# Designing a minibinder for a TsetseEP domain protein

The target is the Protein TsetseEP domain-containing protein from Opiinae.

Target sequence: MKYSVGIIILAVFISQNEATPARDVRELYLKSRDIRSSLELYKVRMIPEENGKFAAVEQYQNEMAELYVDNTFASIETEDHEDCMSALKIELDSILMSYRNTTEDCIRKSTPHWGMIIAEMNDLITKGLKFEAKVDGIESTCADHNAGIFEQCLDKYVPELKDFVVYYQDREARLKTEVQVFTGLGFAEFGVCNKSSTEEFRKRLITADEDARECIKVE

Starting binder sequence: MEALIKLLKRLRKAETEDEVEEAMEDFFEEAGEVVKEFIDAILKAYEKLKELAIKLLPYQKKYD

Backbone model:
């Protein structure tokens, strides 16, 4: 009795630690399911997160433009010459508003359209669901046998299940990389669009500064 | 963005490593001026996309 209990416990422990076809199939199922679950979460979160990066860039550009306008006004501001100061403020407000409108347009043009990525996510989610159903079907088919034949039945499917999981892992990685490329290219396109509007902004600030100083001189 | 959509479609149809390389090279050439202004930020993702496109070649006919 005492030796039998110790032997039984050790045998059960050894059996649970063996690599078996049933354990391999379960592991492959869980890996695929975890990827599919991750894709479903990513589908909900990706657009707000990526579009939020573009909103943050817009906010930064507008904050910098406001700083340059405020510094220009401060460098000229005087208690005398109220008409010149009022004209300067009106012109600076116009310059800032024009820059903000152009920056908004550049962001809108440069923010990716995510339709192709969403379609790819949906395709991968469908493939994952089909794989999960395939594994369920294989386990049911093989369960009509005794335990020795059950494992032998599962073993013949393990290579093709492994093959899909490798593919599926790589497709998830490719999808996430594609999102990075879309966002990166969007930033590059924004940089090109924003360059000309930034140069115009700079030139208008210089002209506004010169006009205000001339206004003060003749008043 | 049009260049990237074209690239992704070509990568889905590619059957050889040479076809992947050609598609990636054509993308870089077509997007060139834009890429040059943000080179470091894009190059890491571009190289990773190329690596994954090559890794997926054995699976294209079977799953895609």
């Amino acid at each position: 009795m005492k030796y039998s209990v110790g032997i039984i416990i050790l045998a059960v422990f050894i059996s649970q630690n063996e690599a078996t076809p049933a354990r391999d199939v379960r592991e492959l199922y869980l890996k695929s399911r975890d990827i599919r679950s991750s894709l479903e979460l990513y589908k909900v979160r990706m657009i707000p997160e990526e579009n939020g990066k573009f909103a943050a860039v817009e906010q930064y550009q507008n904050e910098m433009a406001e700083l340059y306008v405020d510094n220009t006004f401060a460098s000229i501001e005087t208690e005398d010459h109220e008409d010149c100061m009022s004209a300067l403020k009106i012109e600076l407000d116009s310059i800032l508003m024009s820059y903000r409108n152009t920056t908004e347009d550049c962001i809108r043009k440069s923010t990716p359209h995510w339709g192709m990525i969403i379609a790819e996510m949906n395709d991968l989610i469908t493939k994952g669901l089909k794989f999960e159903a395939k594994v369920d079907g294989i386990e049911s088919t093989c369960a009509d046998h005794n335990a020795g034949i059950f494992e032998q039945c599962l073993d013949k499917y393990v290579p093709e299940l492994k093959d899909f999981v490798v593919y599926y892992q790589d497709r998830e990685a490719r999808l996430k990389t594609e999102v990075q490329v879309f966002t990166g290219l969007g930033f590059a396109e924004f940089g090109v669009c924003n360059k000309s509007s930034t140069e115009e902004f700079r030139k208008r600030l210089i002209t506004a500064d010169e006009d205000a100083r001339e206004c003060i001189k003749v008043e | 963005m049009e260049a990237l959509i074209k690239l992704l479609k070509r990568l889905r149809k590619a059957e050889t490593e040479d076809e992947v390389e050609e598609a990636m090279e054509d993308f870089f050439e077509e997007a060139g001026e834009v890429v040059k202004e943000f080179i470091d930020a894009i190059l890491k993702a571009y190289e990773k996309l190329k690596e994954l496109a090559i890794k997926l070649l054995p699976y294209q006919k079977k799953y895609d």

All structures here are computer models, and the binding outcomes are predicted from them rather than measured.

## Step 1

Q: What does E37I/L56P do to the starting design, our first baseline?

A: The variant is expected to be a weaker binder, and it cannot be placed reliably. Binder Glu37 only grazes the target, but Leu56, in helix 3, nestles among target Tyr167, Asp170, Arg171 and Arg174. Proline probably disrupts both that packing and the helix.

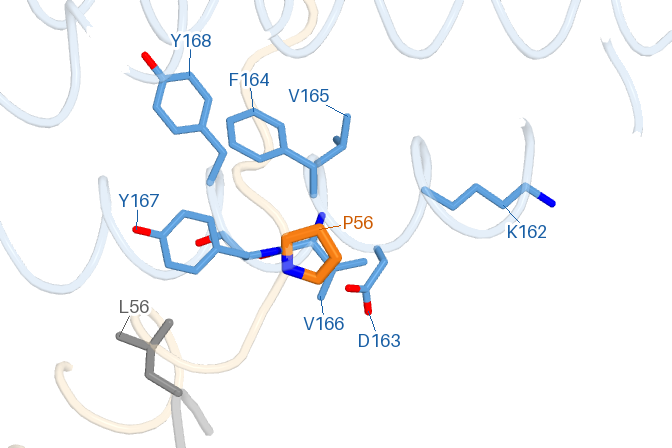
L56P overlaid on the earlier pose, with the old side chain gray, the new one orange and target residues, including Asp163 and Tyr167, blue. Only one of the repeated predictions is pictured each time, with dashes for its possible hydrogen bonds; the text goes by what most predictions agree on, which may be fewer bonds.

## Step 2

Q: How does M1N/V34R fare?

A: Predicted binding is about the same, so the baseline stays. Binder Met1 rests against target Pro112, Phe182 and Leu185, and Val34 against Leu185, Ala188 and Glu189. Neither polar replacement keeps a lasting contact. The pose shifts and binder Leu49 reaches target Thr177, which may compensate.

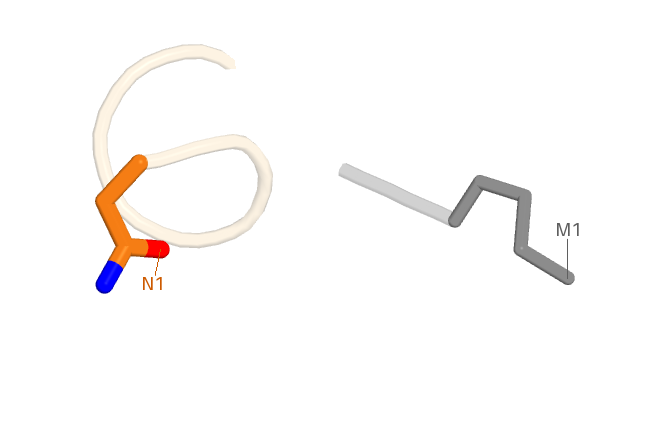
M1N, with the old binder overlaid on the new pose and no target residue near enough to draw.

## Step 3

Q: What follows from L56S/Y59F in helix 3?

A: We expect a weaker binder, with no dependable pose. Serine removes most of the packing surface of binder Leu56, while phenylalanine removes a hydroxyl from the ring beside target Asp163 and Tyr167. Either loss could be responsible.

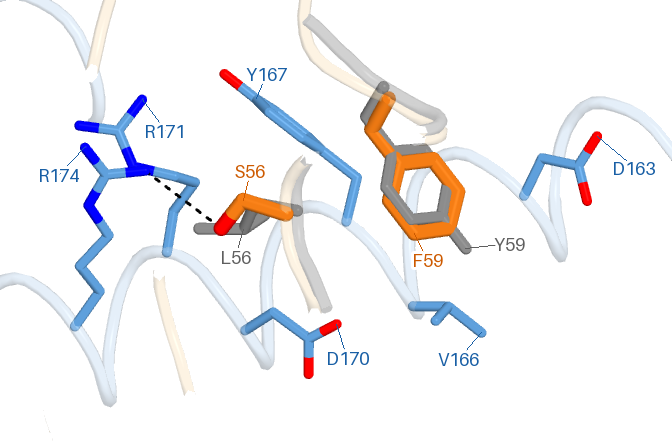
L56S/Y59F with target Asp163, Tyr167, Asp170 and Arg174.

## Step 4

Q: And Y46P/Y63L, in the same helix?

A: This is also expected to be a weaker binder, and its placement is uncertain. Binder Tyr46 only brushes target Val181, but proline may distort the helix. Leucine replaces binder Tyr63, whose ring lies against target Phe164 and Tyr167 and whose hydroxyl hydrogen-bonds to Asp163.

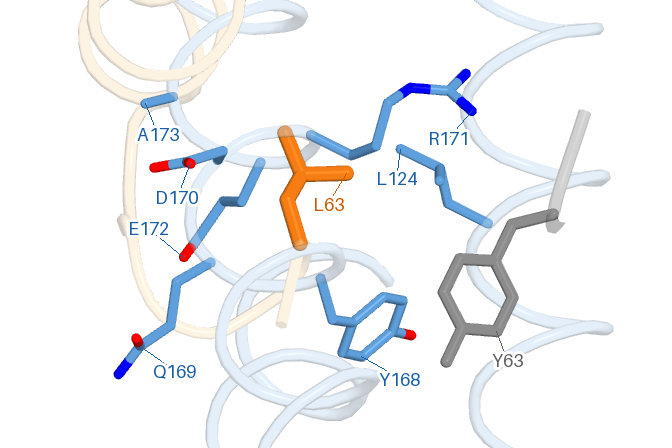
Y63L overlaid on the earlier pose, with target Leu124, Tyr168 and Arg171.

## Step 5

Q: What happens with L8K/L49M/D64N?

A: The prediction is a weaker binder without a settled pose. Binder Leu8, in helix 1, sits against target Met116, Glu178 and Phe182, a largely oily patch where lysine may be costly. Binder Leu49 touches target Arg174, and binder Asp64 forms a salt bridge to target Arg171 that neutral asparagine cannot make, so the cause remains open.

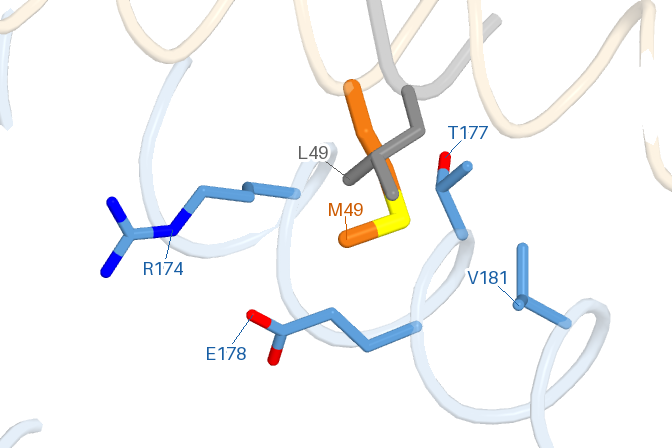
L49M with target Arg174, Thr177, Glu178 and Val181.

## Step 6

Q: How does I42N/L43I/Y46F compare with the baseline?

A: It is expected to be a far stronger binder and becomes the baseline. In helix 3, Phe46 settles against target Val181, which tyrosine only brushed. Binder Asn42 gives up isoleucine's contact with target Gly184, and position 43 stays off the interface. A better hydrophobic match at Val181 is plausible, though no substitution is tested alone.

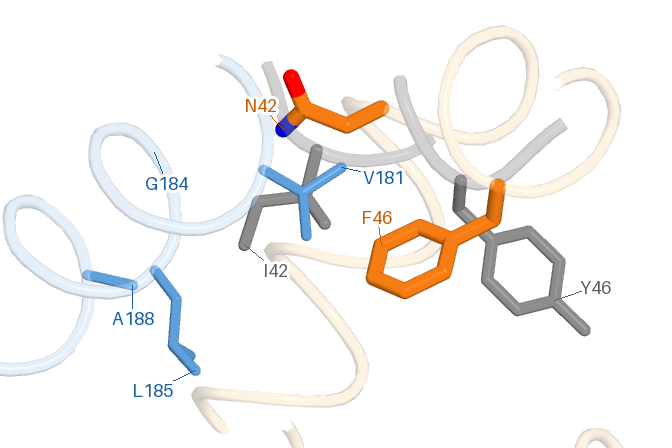
I42N/Y46F with target Val181, Gly184, Leu185 and Ala188.

## Step 7

Q: What does V34T/L56S bring?

A: A weaker binder is expected. In the binder's loop, Thr34 merely skims target Val192, whereas valine covered both Ala188 and Val192. Binder Ser56 hydrogen-bonds to target Arg174 but loses leucine's broad packing, apparently a poor exchange.

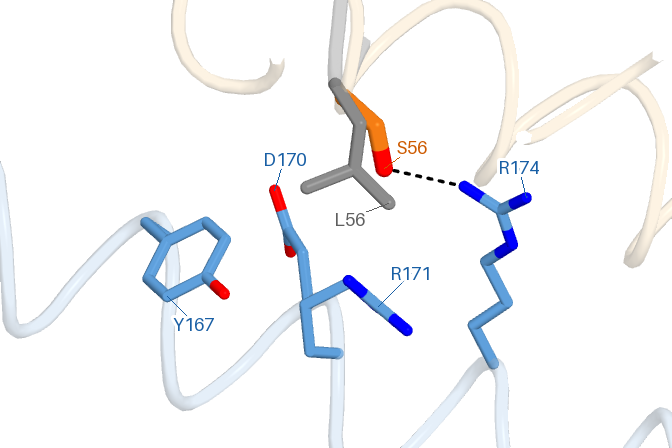
L56S with target Tyr167, Asp170, Arg171 and Arg174.

## Step 8

Q: Where does V34P/Y63F lead?

A: It is expected to give a stronger binder, and both substitutions carry forward. Binder Pro34 keeps contact with target Val192, and loops generally accept proline more easily than helices do. Binder Phe63 loses a hydrogen bond to the backbone of target Phe164 but lies against Asp163, Phe164 and Tyr167, suggesting that the hydroxyl is dispensable.

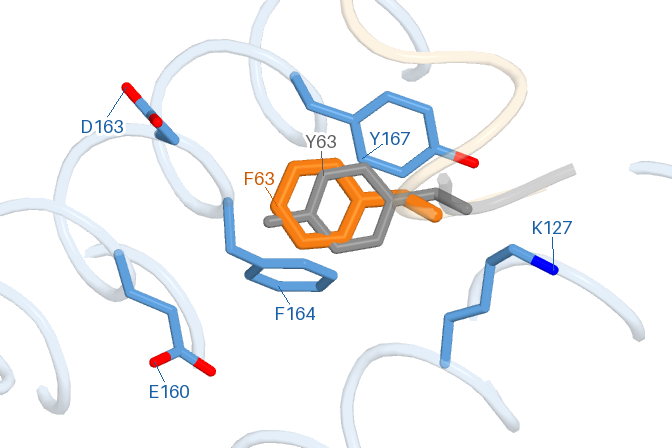
Y63F with target Lys127, Asp163, Phe164 and Tyr167.

## Step 9

Q: What about F38Y/K48R?

A: The pair is predicted to make a stronger binder and joins the baseline. Binder Arg48 touches target Thr177 just as lysine did. In the loop, binder Tyr38 keeps target Ala188 but loses Val181, Gly184 and Leu185. These contacts do not explain the gain.

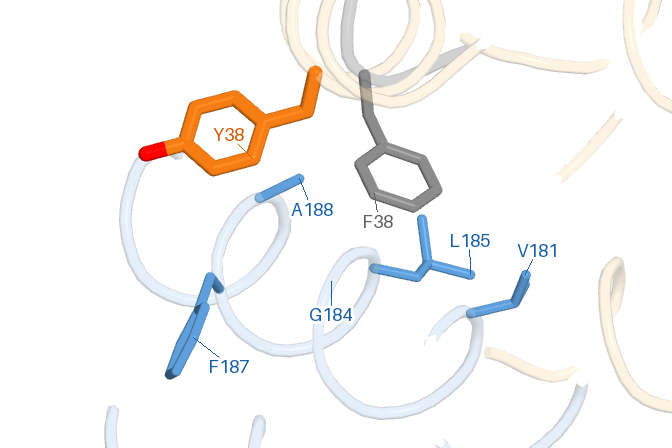
F38Y with target Val181, Gly184, Leu185 and Ala188.

## Step 10

Q: How does the design respond to L4F/D64R?

A: It is expected to be a weaker binder. Binder Phe4 meets the same target residues as leucine: Val181, Phe182 and Leu185. At the binder's tail, Arg64 loses the hydrogen bond to target Tyr167 and the salt bridge to Arg171, making the charge reversal the likelier cause.

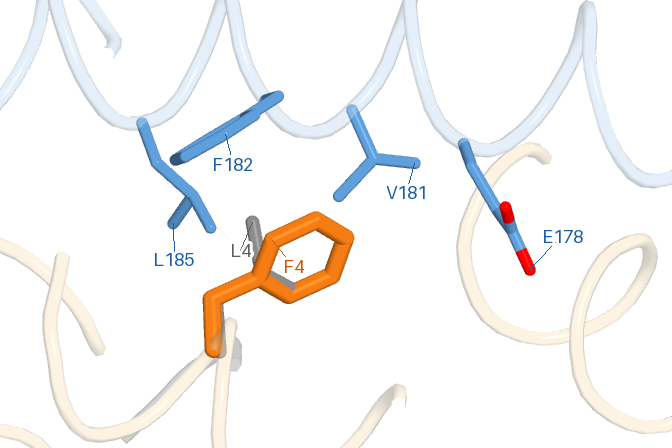
L4F with target Glu178, Val181, Phe182 and Leu185.

## Step 11

Q: What is the effect of Y38R/F63M?

A: The models point to a weaker binder. Binder Arg38 touches target Ala188 and Gly191, and binder Met63 keeps phenylalanine's partners, so these contacts offer little explanation. Flexible chains may fit less snugly than the rings they replace.

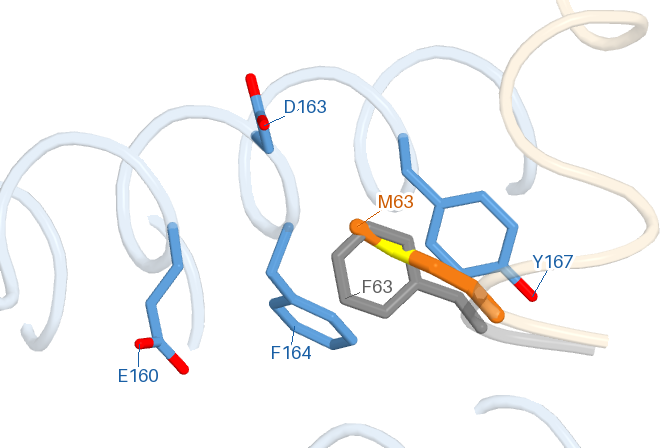
F63M with target Glu160, Asp163, Phe164 and Tyr167.

## Step 12

Q: What comes of E33M/I39G in the binder's loop?

A: A stronger binder is expected, and it becomes the baseline. Binder Glu33 has no lasting partner, whereas methionine reaches target Ala188, Glu189 and Val192. An uncharged, oily chain plausibly suits this hydrophobic patch with its acidic neighbor. Binder Gly39 stays off the target, but its flexibility may help binder Asn42, which now hydrogen-bonds to the backbone of target Gly184.

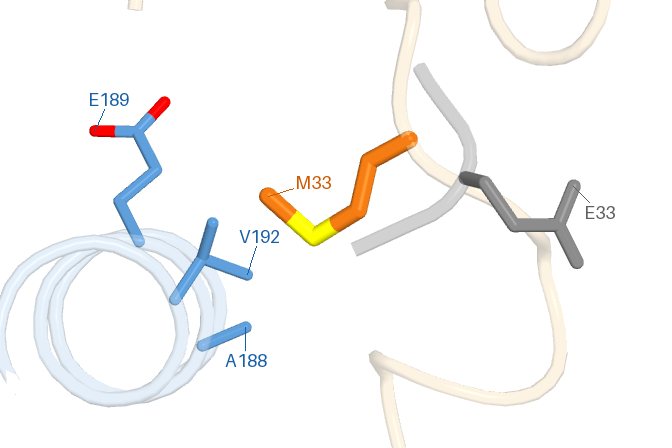
E33M, with the old binder overlaid on the new pose, beside target Ala188, Glu189 and Val192.

## Step 13

Q: What if F46Y/F63Y restores both tyrosines?

A: The result is expected to be a far weaker binder, with no reliable pose. Hydroxyls return to the binder rings facing target Val181 (position 46) and target Asp163, Phe164 and Tyr167 (position 63). Burying them may be costly, which fits steps 6 and 8, but their effects cannot be separated.

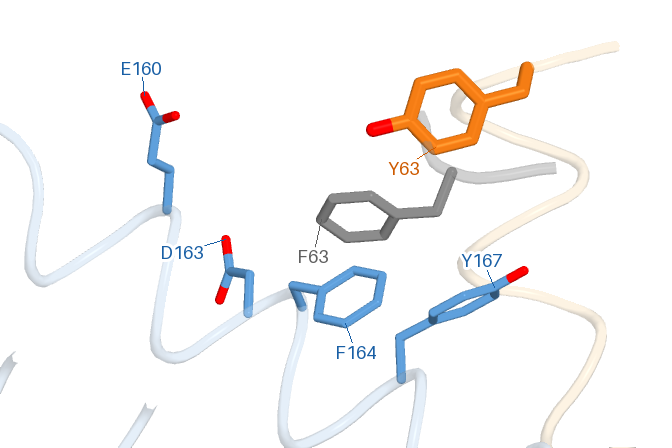
F63Y overlaid on the earlier pose, with target Asp163, Phe164 and Tyr167.

## Step 14

Q: How does M33W/K62R turn out?

A: We expect a far weaker binder whose position is unresolved. Tryptophan may be too bulky where binder Met33 meets target Ala188 and Val192. Arginine keeps the charge that pairs binder Lys62 with target Asp163, although its different shape could also matter.

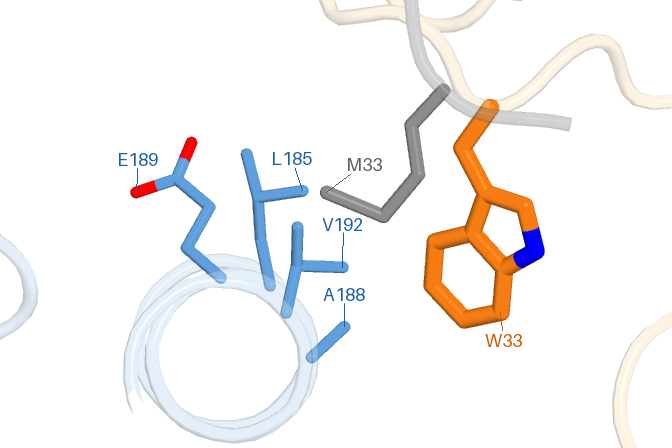
M33W overlaid on the earlier pose, with target Leu185, Ala188, Glu189 and Val192.

## Step 15

Q: What does L4S/K55Y change?

A: The variant is expected to be a weaker binder, so the baseline stands. Binder Ser4 keeps target Phe182 but no longer reaches Val181 or Leu185. Binder Tyr55 loses lysine's salt bridge and only grazes target Asp170. Both losses could contribute.

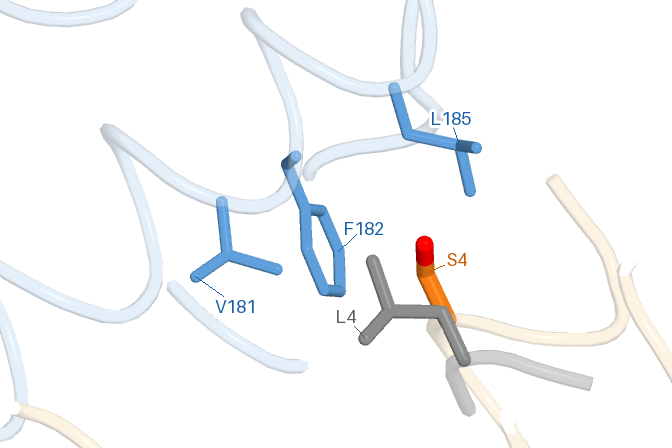
L4S with target Val181, Phe182 and Leu185.

## The resulting design

The best design comes from step 12 and is expected to be a far stronger binder than the start, with a confidently modeled interface. It carries E33M/V34P/F38Y/I39G/I42N/L43I/Y46F/K48R/Y63F.

Final sequence: MEALIKLLKRLRKAETEDEVEEAMEDFFEEAGMPVKEYGDANIKAFERLKELAIKLLPYQKKFD

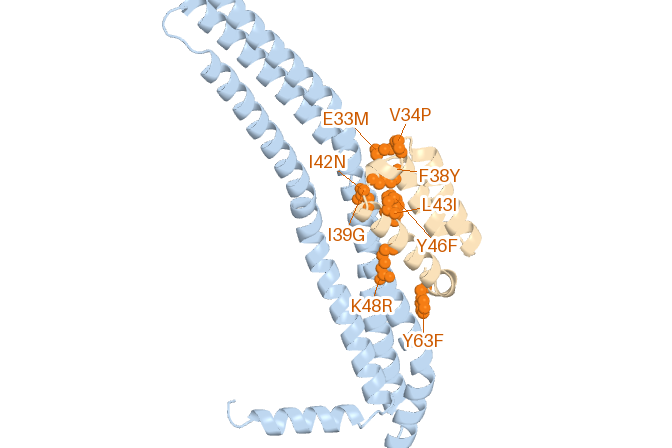
The whole final complex, with the target pale blue, the binder pale orange and side chains that differ from the start as orange spheres.

## What this target wants

Because substitutions always come in groups here, each preference is an inference. The predictions favor hydrophobic binder residues along the target's Val181, Phe182 and Leu185 patch, namely Leu4, Leu8 and Phe46, with Met33 reaching target Ala188 and Val192. Around target Tyr167, they favor binder Leu56 and Phe63, with Tyr59 retained.

The favored design also pairs charges: binder Lys55 with target Asp170, binder Lys62 with target Asp163, and binder Asp64 with target Arg171.

In the binder, the predictions argue against proline in helix 3, serine at 4 or 56, lysine at 8, tryptophan at 33, tyrosines together at 46 and 63, and loss of the negative charge at 64.